Student: What chemical problem does this site on the TerB family tellurite resistance protein pose?

Tutor: Its helices and loops mix acidic, basic and oily side chains, so an antibody Fv must cover the greasy parts while leaving buried polar groups with partners. Every structure and binding effect here is computed, not measured.

Student: The target sequence is: MKTQEDIIIDFYQNLGKLFYAIAATDKKVHPAEVTKLQELVEKYWLDVSVIEDVHYKDGANKIVLFFQTLNNEGKLSAKTCFKDFVTYKNENKHLFTDNLKRLIIKTATEMAHAFSGLNKSELIVLAKLDIELKNI

The starting Fv is: VH: DVQLQQSGAELVRPGASVKLSCKASGYAVDERAIHWVKQTPVHGLEWIGAINLFFGLTAYSQKFKGKATKTADKSSSTAYMELRSLTSEDSAVYYCTIRIRGRNIKDYWGQGTLVTVSS VL: DIVMTQSPKSMSMSVGERVTLSCKASENVGNYLSWYQQKPEQSPKLLIYGASKRYTGVPDRFTGSGSATDFTLTLSSVQAEDLADYYCGQNFSQSKTFGAGTKLELK

Structure prediction before any mutation:
Amino acid sequence: MKTQEDIIIDFYQNLGKLFYAIAATDKKVHPAEVTKLQELVEKYWLDVSVIEDVHYKDGANKIVLFFQTLNNEGKLSAKTCFKDFVTYKNENKHLFTDNLKRLIIKTATEMAHAFSGLNKSELIVLAKLDIELKNI
Amino acid sequence: DVQLQQSGAELVRPGASVKLSCKASGYAVDERAIHWVKQTPVHGLEWIGAINLFFGLTAYSQKFKGKATKTADKSSSTAYMELRSLTSEDSAVYYCTIRIRGRNIKDYWGQGTLVTVSS
Amino acid sequence: DIVMTQSPKSMSMSVGERVTLSCKASENVGNYLSWYQQKPEQSPKLLIYGASKRYTGVPDRFTGSGSATDFTLTLSSVQAEDLADYYCGQNFSQSKTFGAGTKLELK
């Protein structure tokens, strides 16, 4: 049986995979994209509870840590990371409330817009994400 | 710049409930969390919790679970906090506050609302 | 919850003296620590964020230092207008917590 800390760490890890998949789609991750993710996490995620009325000592800054680990190791492709996120979401649908889905989509969209606007590959990944989050 | 205007002082009896408001105006406040902080002479500043106006997501301090309920009206950029089952320990000044993070941090506090619980 | 312990509870000082205030966290909070000043009948005002960064408009005599669990606010030369309560607060965890405060008095 997983502890609440294990649940939240897994959740942040899989968000790191999602945002890495968006940043690394058909390109190398630019250092400014790491900075942008940090800004978005500080803006949207630091004050949010994943599980209603429960708090955790480890903060949402772990999203950035997991993103950086994926980027530094370079072992997983953008496609694999997106697939892993979808698998995680399908196994843990109860965590993905409507408000949290909207926050995830907002963050992913701003991440994709970070540099020179959206390209075709990023639009496709965002469309897939939207479809997957609607598929309960 | 952001301004946080809080509702006026409250004098209430033990066992009653009170609903406090915090109206945010100015730059880009609708995507940010509004935090609530209690202040008493004995305990100083205590964080109660937060609500994100746009997403409706909340967070609560363990101490204040069951005591405080937060809601929001996005159309008026107003956060509400209801305190229930009031006792003398709930007598305090209650602040709302926003921190806007980015290249330059901005930190805004409301003027505070005095709640006095007396028989 | 992360417990923030401030010391001393109060302190009496003369203008021009150096003041050192302590804030200790029960767990590692990295650099996610802020210092606030509150004057009588006013809202708290941010002095220091990120453990050591001065907020806009804060005089150079205020210096924050420390990391992880041990933090210090130093006033190099106390002025009359520095009479206030001083609080530290952490925002490392989702559940934010503050110290109990230090009251700074003249004399």

Numbering runs sequentially along each chain. Antibody residues carry a heavy-chain or light-chain label, and unlabelled ones are the target's.

Take heavy-chain Phe55→Val + Gly56→Phe + Arg101→Trp. The phenylalanine lies against Tyr44, Arg102, Leu103 and Lys106, the glycine grazes Asn99, and the arginine touches Glu42 and Leu46 and pairs with Asp47. Can this variant out-bind the starting design?

Tutor: No, the prediction is about a tie, so the start stays. Valine touches only Asn99, and the new phenylalanine hardly reaches the target. Tryptophan gives up the salt bridge but rests on Glu42 and Lys43, hydrogen-bonding to the Glu42 backbone. Gains and losses may cancel.

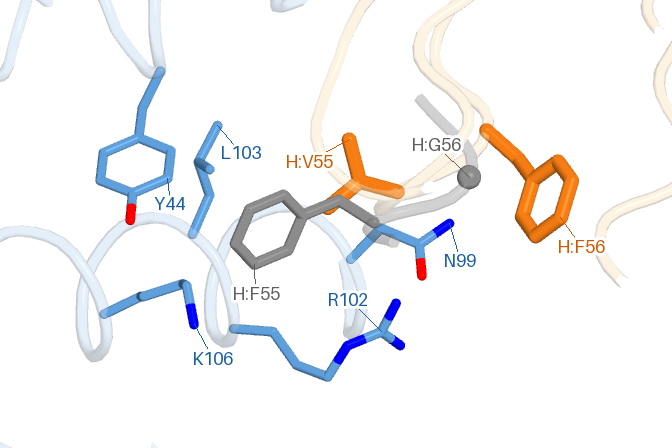
Heavy-chain Phe55→Val + Gly56→Phe near Tyr44, Asn99 and Leu103, with old side chains gray, new ones orange and target residues blue. Only one of the repeated predictions is pictured each time, with dashes for its possible hydrogen bonds; the description keeps to bonds found in a majority of the models.

Student: Consider heavy-chain Ala33→Pro + light-chain Phe92→Leu + Gln94→Asn. Alanine skims Asp47, phenylalanine skims Lys57 and Gly59, and glutamine touches Ser49 and bonds to the Val48 backbone. Would this be a step backward?

Tutor: Yes, predicted binding worsens. Proline meets Asp47 and Val48, leucine makes only glancing contact, and asparagine moves to Tyr56 without that hydrogen bond. The lost bond or a proline-stiffened loop could be responsible.

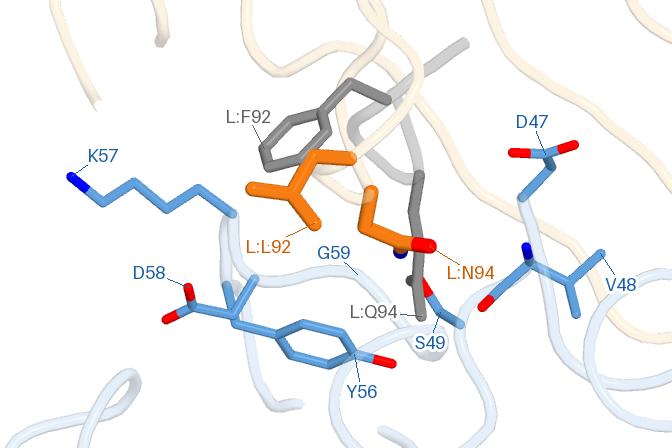
Light-chain Gln94→Asn + Phe92→Leu near Val48, Ser49, Tyr56 and Lys57.

Student: In heavy-chain Leu57→Ile + Thr58→His + light-chain Tyr32→His, the original leucine covers Val48, Asn99 and Leu103, while threonine brushes Ser49 and tyrosine brushes Asn61. Is the change neutral?

Tutor: No, it is predicted to be detrimental. Yet isoleucine adds Leu100, the heavy-chain histidine bonds backbone to backbone with Ser49, and the light-chain histidine bonds to Asn61. These contacts don't explain the decline.

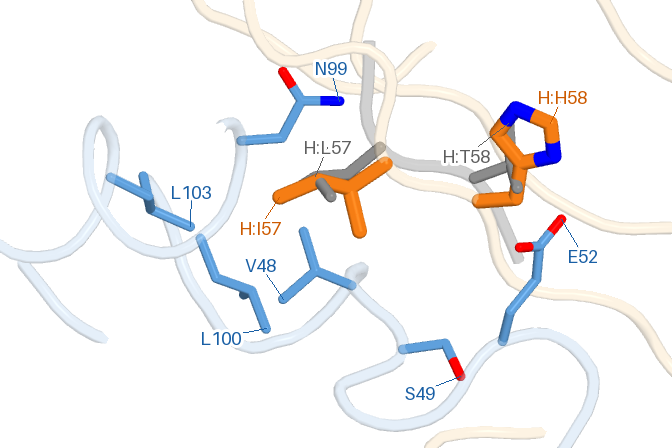
Heavy-chain Leu57→Ile + Thr58→His near Val48, Ser49, Leu100 and Leu103.

Student: Assume heavy-chain Phe55→Asn + light-chain Phe92→Asp + Lys96→Tyr. The first phenylalanine occupies the Tyr44 and Leu103 patch, the second skims Lys57 and Gly59, and lysine holds Asp47 and the Leu46 backbone. Is binding predicted to drop?

Tutor: Yes, sharply, and no reliable binding arrangement emerges. Removing an aromatic contact and a salt bridge while adding an acid to an acid-rich site may be too much at once.

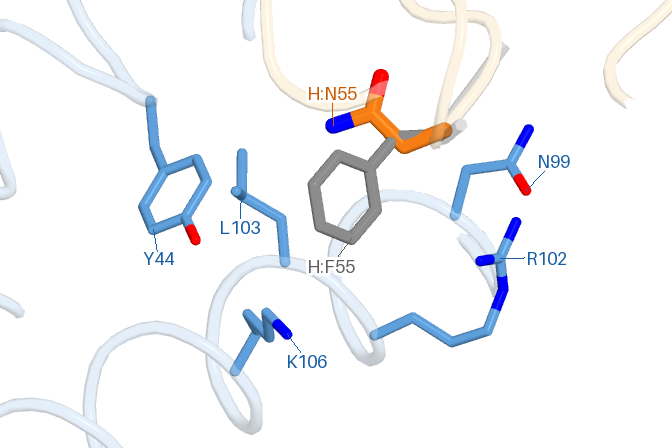
Heavy-chain Phe55→Asn laid onto the earlier design's pose, near Tyr44, Arg102, Leu103 and Lys106.

Student: Take heavy-chain Arg32→Lys + light-chain Ser93→Trp + Ser95→Asn. Arginine presses against the like-charged Lys43, the first serine touches Lys57, and the second has no lasting contact. Tell me whether binding looks better or worse.

Tutor: Far worse in the prediction, with the complex left uncertain. Tryptophan may be too bulky for serine's place, though nothing isolates it.

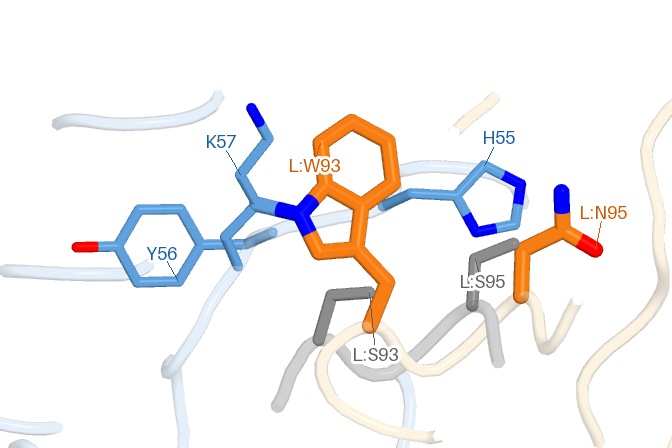
Light-chain Ser93→Trp + Ser95→Asn near His55, Tyr56 and Lys57.

Student: What about heavy-chain Gly56→Asp alone, where glycine just grazes Asn99? Can I order it without worrying about losing binding?

Tutor: As far as predictions go, yes: binding should improve, and this becomes the best design so far. The aspartate's backbone bonds to Asn99, and the neighbouring heavy-chain Phe55 backbone bonds to Arg102. No salt bridge forms at the new acid, so it may help by settling the flexible CDR-H2 loop.

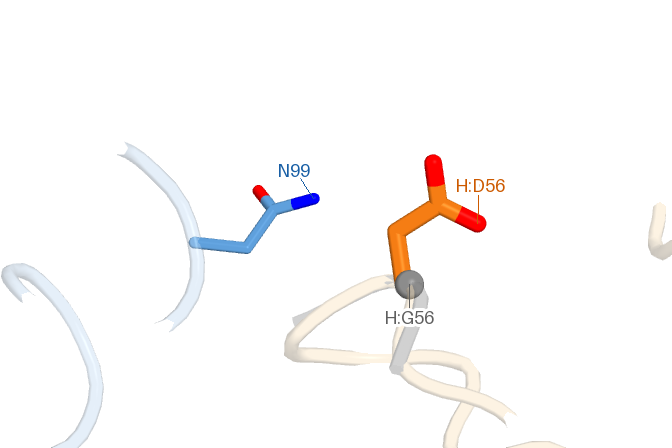
Heavy-chain Gly56→Asp beside Asn99.

Student: Now take heavy-chain Ala50→Tyr + light-chain Tyr32→Gly + Ser93→Ala. Alanine skims Asp47 and serine touches Lys57, while tyrosine now bonds to Gln38 and covers Leu46 and Asn61. Can this out-bind the best design so far?

Tutor: No, it is predicted to fall far short, without a trustworthy fit. Glycine offers nothing in place of the ring, and the added tyrosine might crowd Asp47.

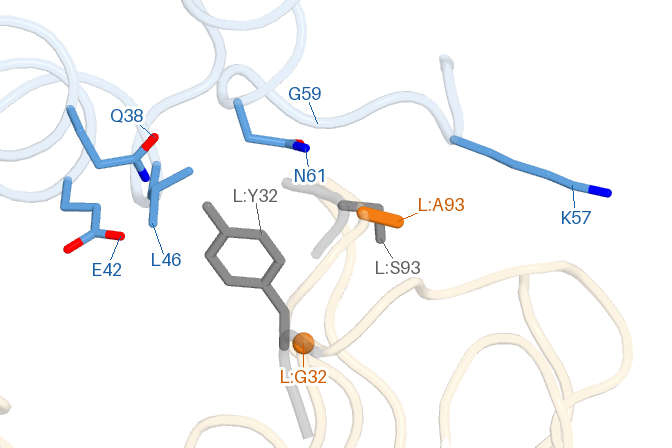
Light-chain Tyr32→Gly + Ser93→Ala laid onto the earlier design's pose, near Gln38, Leu46, Lys57 and Asn61.

Student: Heavy-chain Asp56→Arg + Leu57→Thr + light-chain Tyr32→Leu alters the aspartate at Asn99, the leucine on Val48 and Leu103, and the tyrosine at Gln38. Would that be a step backward?

Tutor: Yes, a large predicted one, and the Fv cannot be placed with confidence. Arginine brings positive charge toward a basic helix, threonine covers less oily surface, and leucine lacks tyrosine's hydroxyl. Any could contribute.

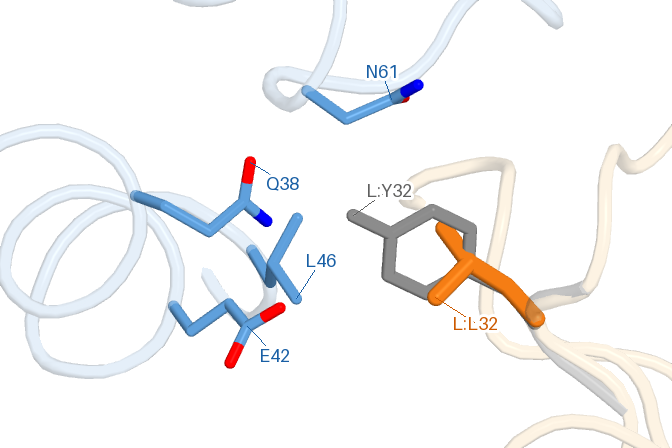
Light-chain Tyr32→Leu laid onto the earlier design's pose, near Gln38, Glu42, Leu46 and Asn61.

Student: Heavy-chain Phe54→Val replaces a residue that bonds to Arg102 through its backbone. Is that neutral?

Tutor: No, it is computed to be detrimental. That bond survives, but the backbone bonds from heavy-chain Phe55 to Arg102 and heavy-chain Asp56 to Asn99 disappear. Valine branches close to the backbone and may distort the loop.

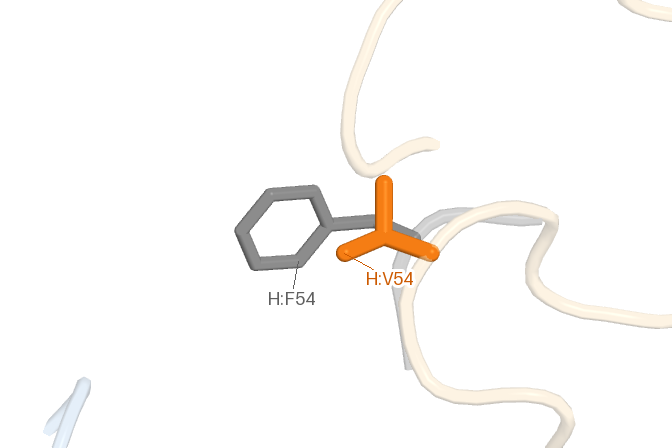
Heavy-chain Phe54→Val, with no target residue close enough to be drawn.

Student: Assume heavy-chain Arg32→Asn + Phe54→Glu + light-chain Gln94→Asn. Arginine sits against Lys43, phenylalanine has its backbone bond to Arg102, and glutamine now bonds to Ser49 and touches Tyr56. Is binding predicted to drop?

Tutor: No, it is predicted to rise, and all three replacements carry forward. The light-chain asparagine keeps both contacts and adds bonds to the Val54 and Tyr56 backbones. Glutamate retains the Arg102 bond, so a ring is not essential there. The heavy-chain asparagine scarcely touches Lys43, probably easing repulsion. Credit is uncertain, especially since the same light-chain replacement appeared in a variant that fared worse.

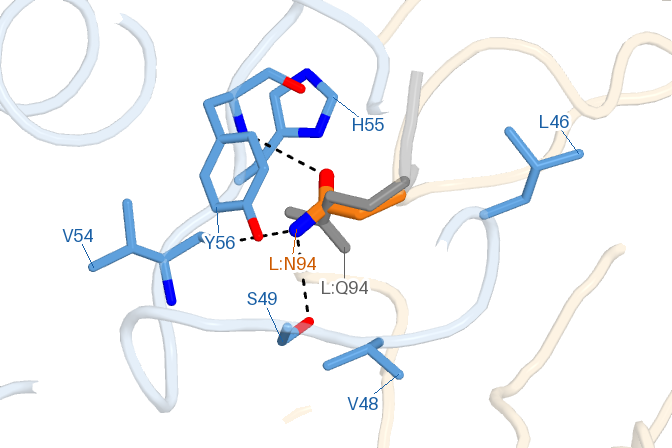
Light-chain Gln94→Asn near Ser49, Val54, His55 and Tyr56.

Student: Take heavy-chain Leu53→Met + Arg101→Tyr + light-chain Phe92→Leu. Leucine has no stable contact, and phenylalanine rests on Gly59 and Asn61. Arginine, no longer paired with Asp47, lies on Glu42 and Lys43 and bonds to the Glu42 backbone. Tell me whether binding looks better or worse.

Tutor: Better, by prediction, making this the best design so far. Methionine stays out of contact, the new leucine keeps Gly59 and Asn61, and tyrosine covers Glu42 and Lys43 without the backbone bond. Heavy-chain Lys65 regains a salt bridge with Asp53. An uncharged ring may suit the spot beside Lys43, but the three effects cannot be separated.

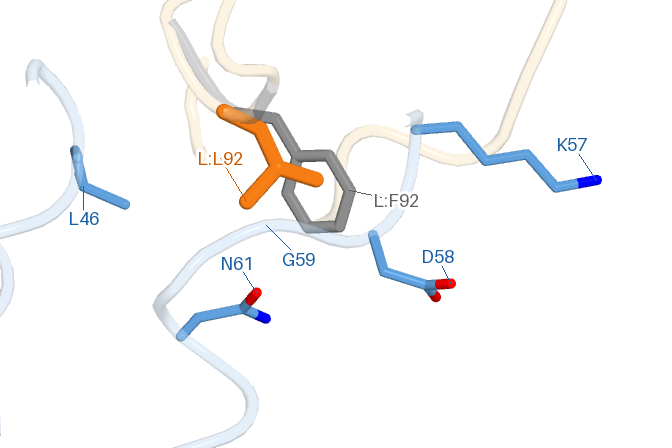
Light-chain Phe92→Leu near Leu46, Gly59 and Asn61.

Student: Consider heavy-chain Asp56→Gly + light-chain Leu92→Phe + Ser95→Pro. Aspartate bonds to Asn99, leucine touches Gly59 and Asn61, and serine brushes His55. Can I order this without risking binding?

Tutor: No, predicted binding drops. Phenylalanine gains a backbone bond to Asn61, but proline makes no lasting contact and glycine loses the Asn99 bond. Heavy-chain Leu57 also leaves Leu103. That fits aspartate steadying its loop, although the other replacements may share the blame.

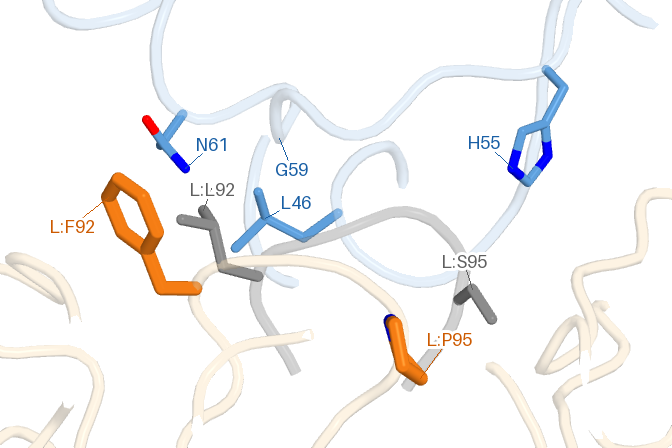
Light-chain Leu92→Phe + Ser95→Pro near His55, Gly59 and Asn61.

Student: Light-chain Tyr32→Lys replaces a ring that bonds to Gln38 and lies across Glu42, Leu46 and Asn61. Can it out-bind the best design so far?

Tutor: No, it falls short in the prediction. Lysine forms a salt bridge with Glu42 but gives up the ring's other contacts, and light-chain bonds to the Leu46 and Tyr56 backbones vanish. The charge pair apparently cannot repay that loss.

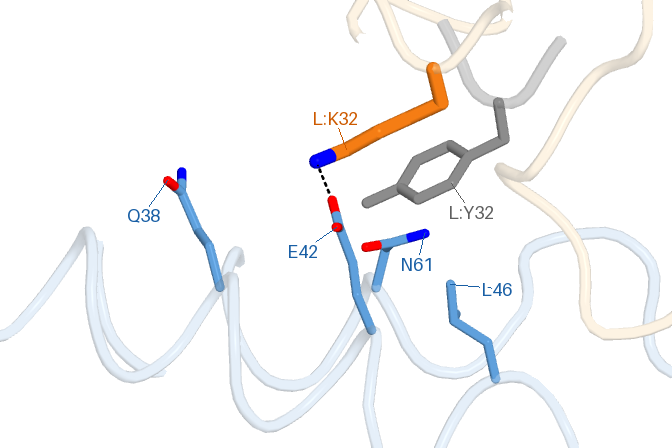
Light-chain Tyr32→Lys near Gln38, Glu42, Leu46 and Asn61.

Student: In heavy-chain Phe55→Trp + Leu57→Gly + Thr58→Ile, the old phenylalanine covers the Tyr44 patch, leucine covers Val48, Asn99 and Leu103, and threonine bonds backbone to backbone with Ser49. Would this be a step backward?

Tutor: Yes, predicted binding worsens greatly, and no dependable complex emerges. Glycine probably leaves oily surface uncovered, while tryptophan may overfill its site.

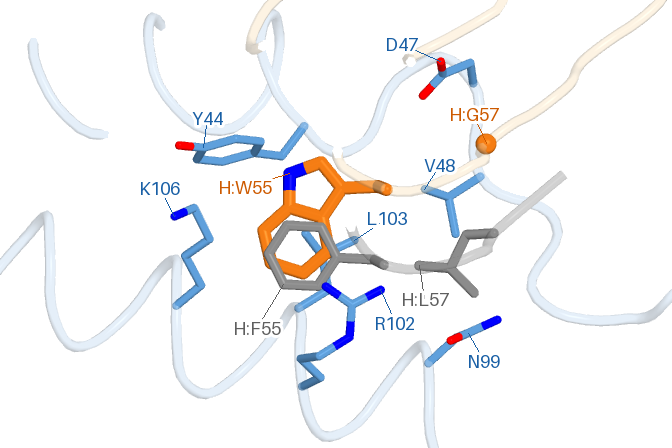
Heavy-chain Phe55→Trp + Leu57→Gly near Tyr44, Val48, Leu103 and Lys106.

Student: Which design comes out best overall?

Tutor: The one with heavy-chain Arg32→Asn + Leu53→Met + Phe54→Glu + Gly56→Asp + Arg101→Tyr + light-chain Phe92→Leu + Gln94→Asn. It is predicted to bind far better than the start, with a confidently modelled interface.

Its sequence is: VH: DVQLQQSGAELVRPGASVKLSCKASGYAVDENAIHWVKQTPVHGLEWIGAINMEFDLTAYSQKFKGKATKTADKSSSTAYMELRSLTSEDSAVYYCTIRIYGRNIKDYWGQGTLVTVSS VL: DIVMTQSPKSMSMSVGERVTLSCKASENVGNYLSWYQQKPEQSPKLLIYGASKRYTGVPDRFTGSGSATDFTLTLSSVQAEDLADYYCGQNLSNSKTFGAGTKLELK

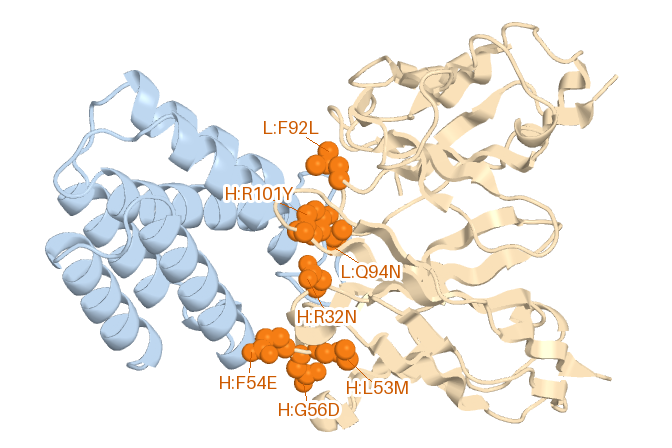
The whole final complex, with the target pale blue, the binder pale orange and side chains that differ from the start as orange spheres.

Student: What does this target want from a binder?

Tutor: The predictions favor hydrophobic cover around Leu103 from heavy-chain Phe55 and Leu57, with heavy-chain Asp56 supporting backbone bonds to Asn99 and Arg102. They favor light-chain Tyr32 for its ring over Leu46 and its bond to Gln38. The best design also serves Asp47 with heavy-chain His35 and light-chain Lys96, and pairs heavy-chain Glu31 with Lys43 and heavy-chain Lys65 with Asp53.

Less certainly, since they arrive in groups, they favor uncharged residues at heavy-chain 32 and 101 beside Lys43, glutamate at heavy-chain 54, leucine at light-chain 92 and a short amide at light-chain 94 for the target's loop backbone. They disfavor valine at heavy-chain 54, glycine at heavy-chain 56 and trading the light-chain Tyr32 ring for a salt bridge. Stripping several established contacts at once is also best avoided.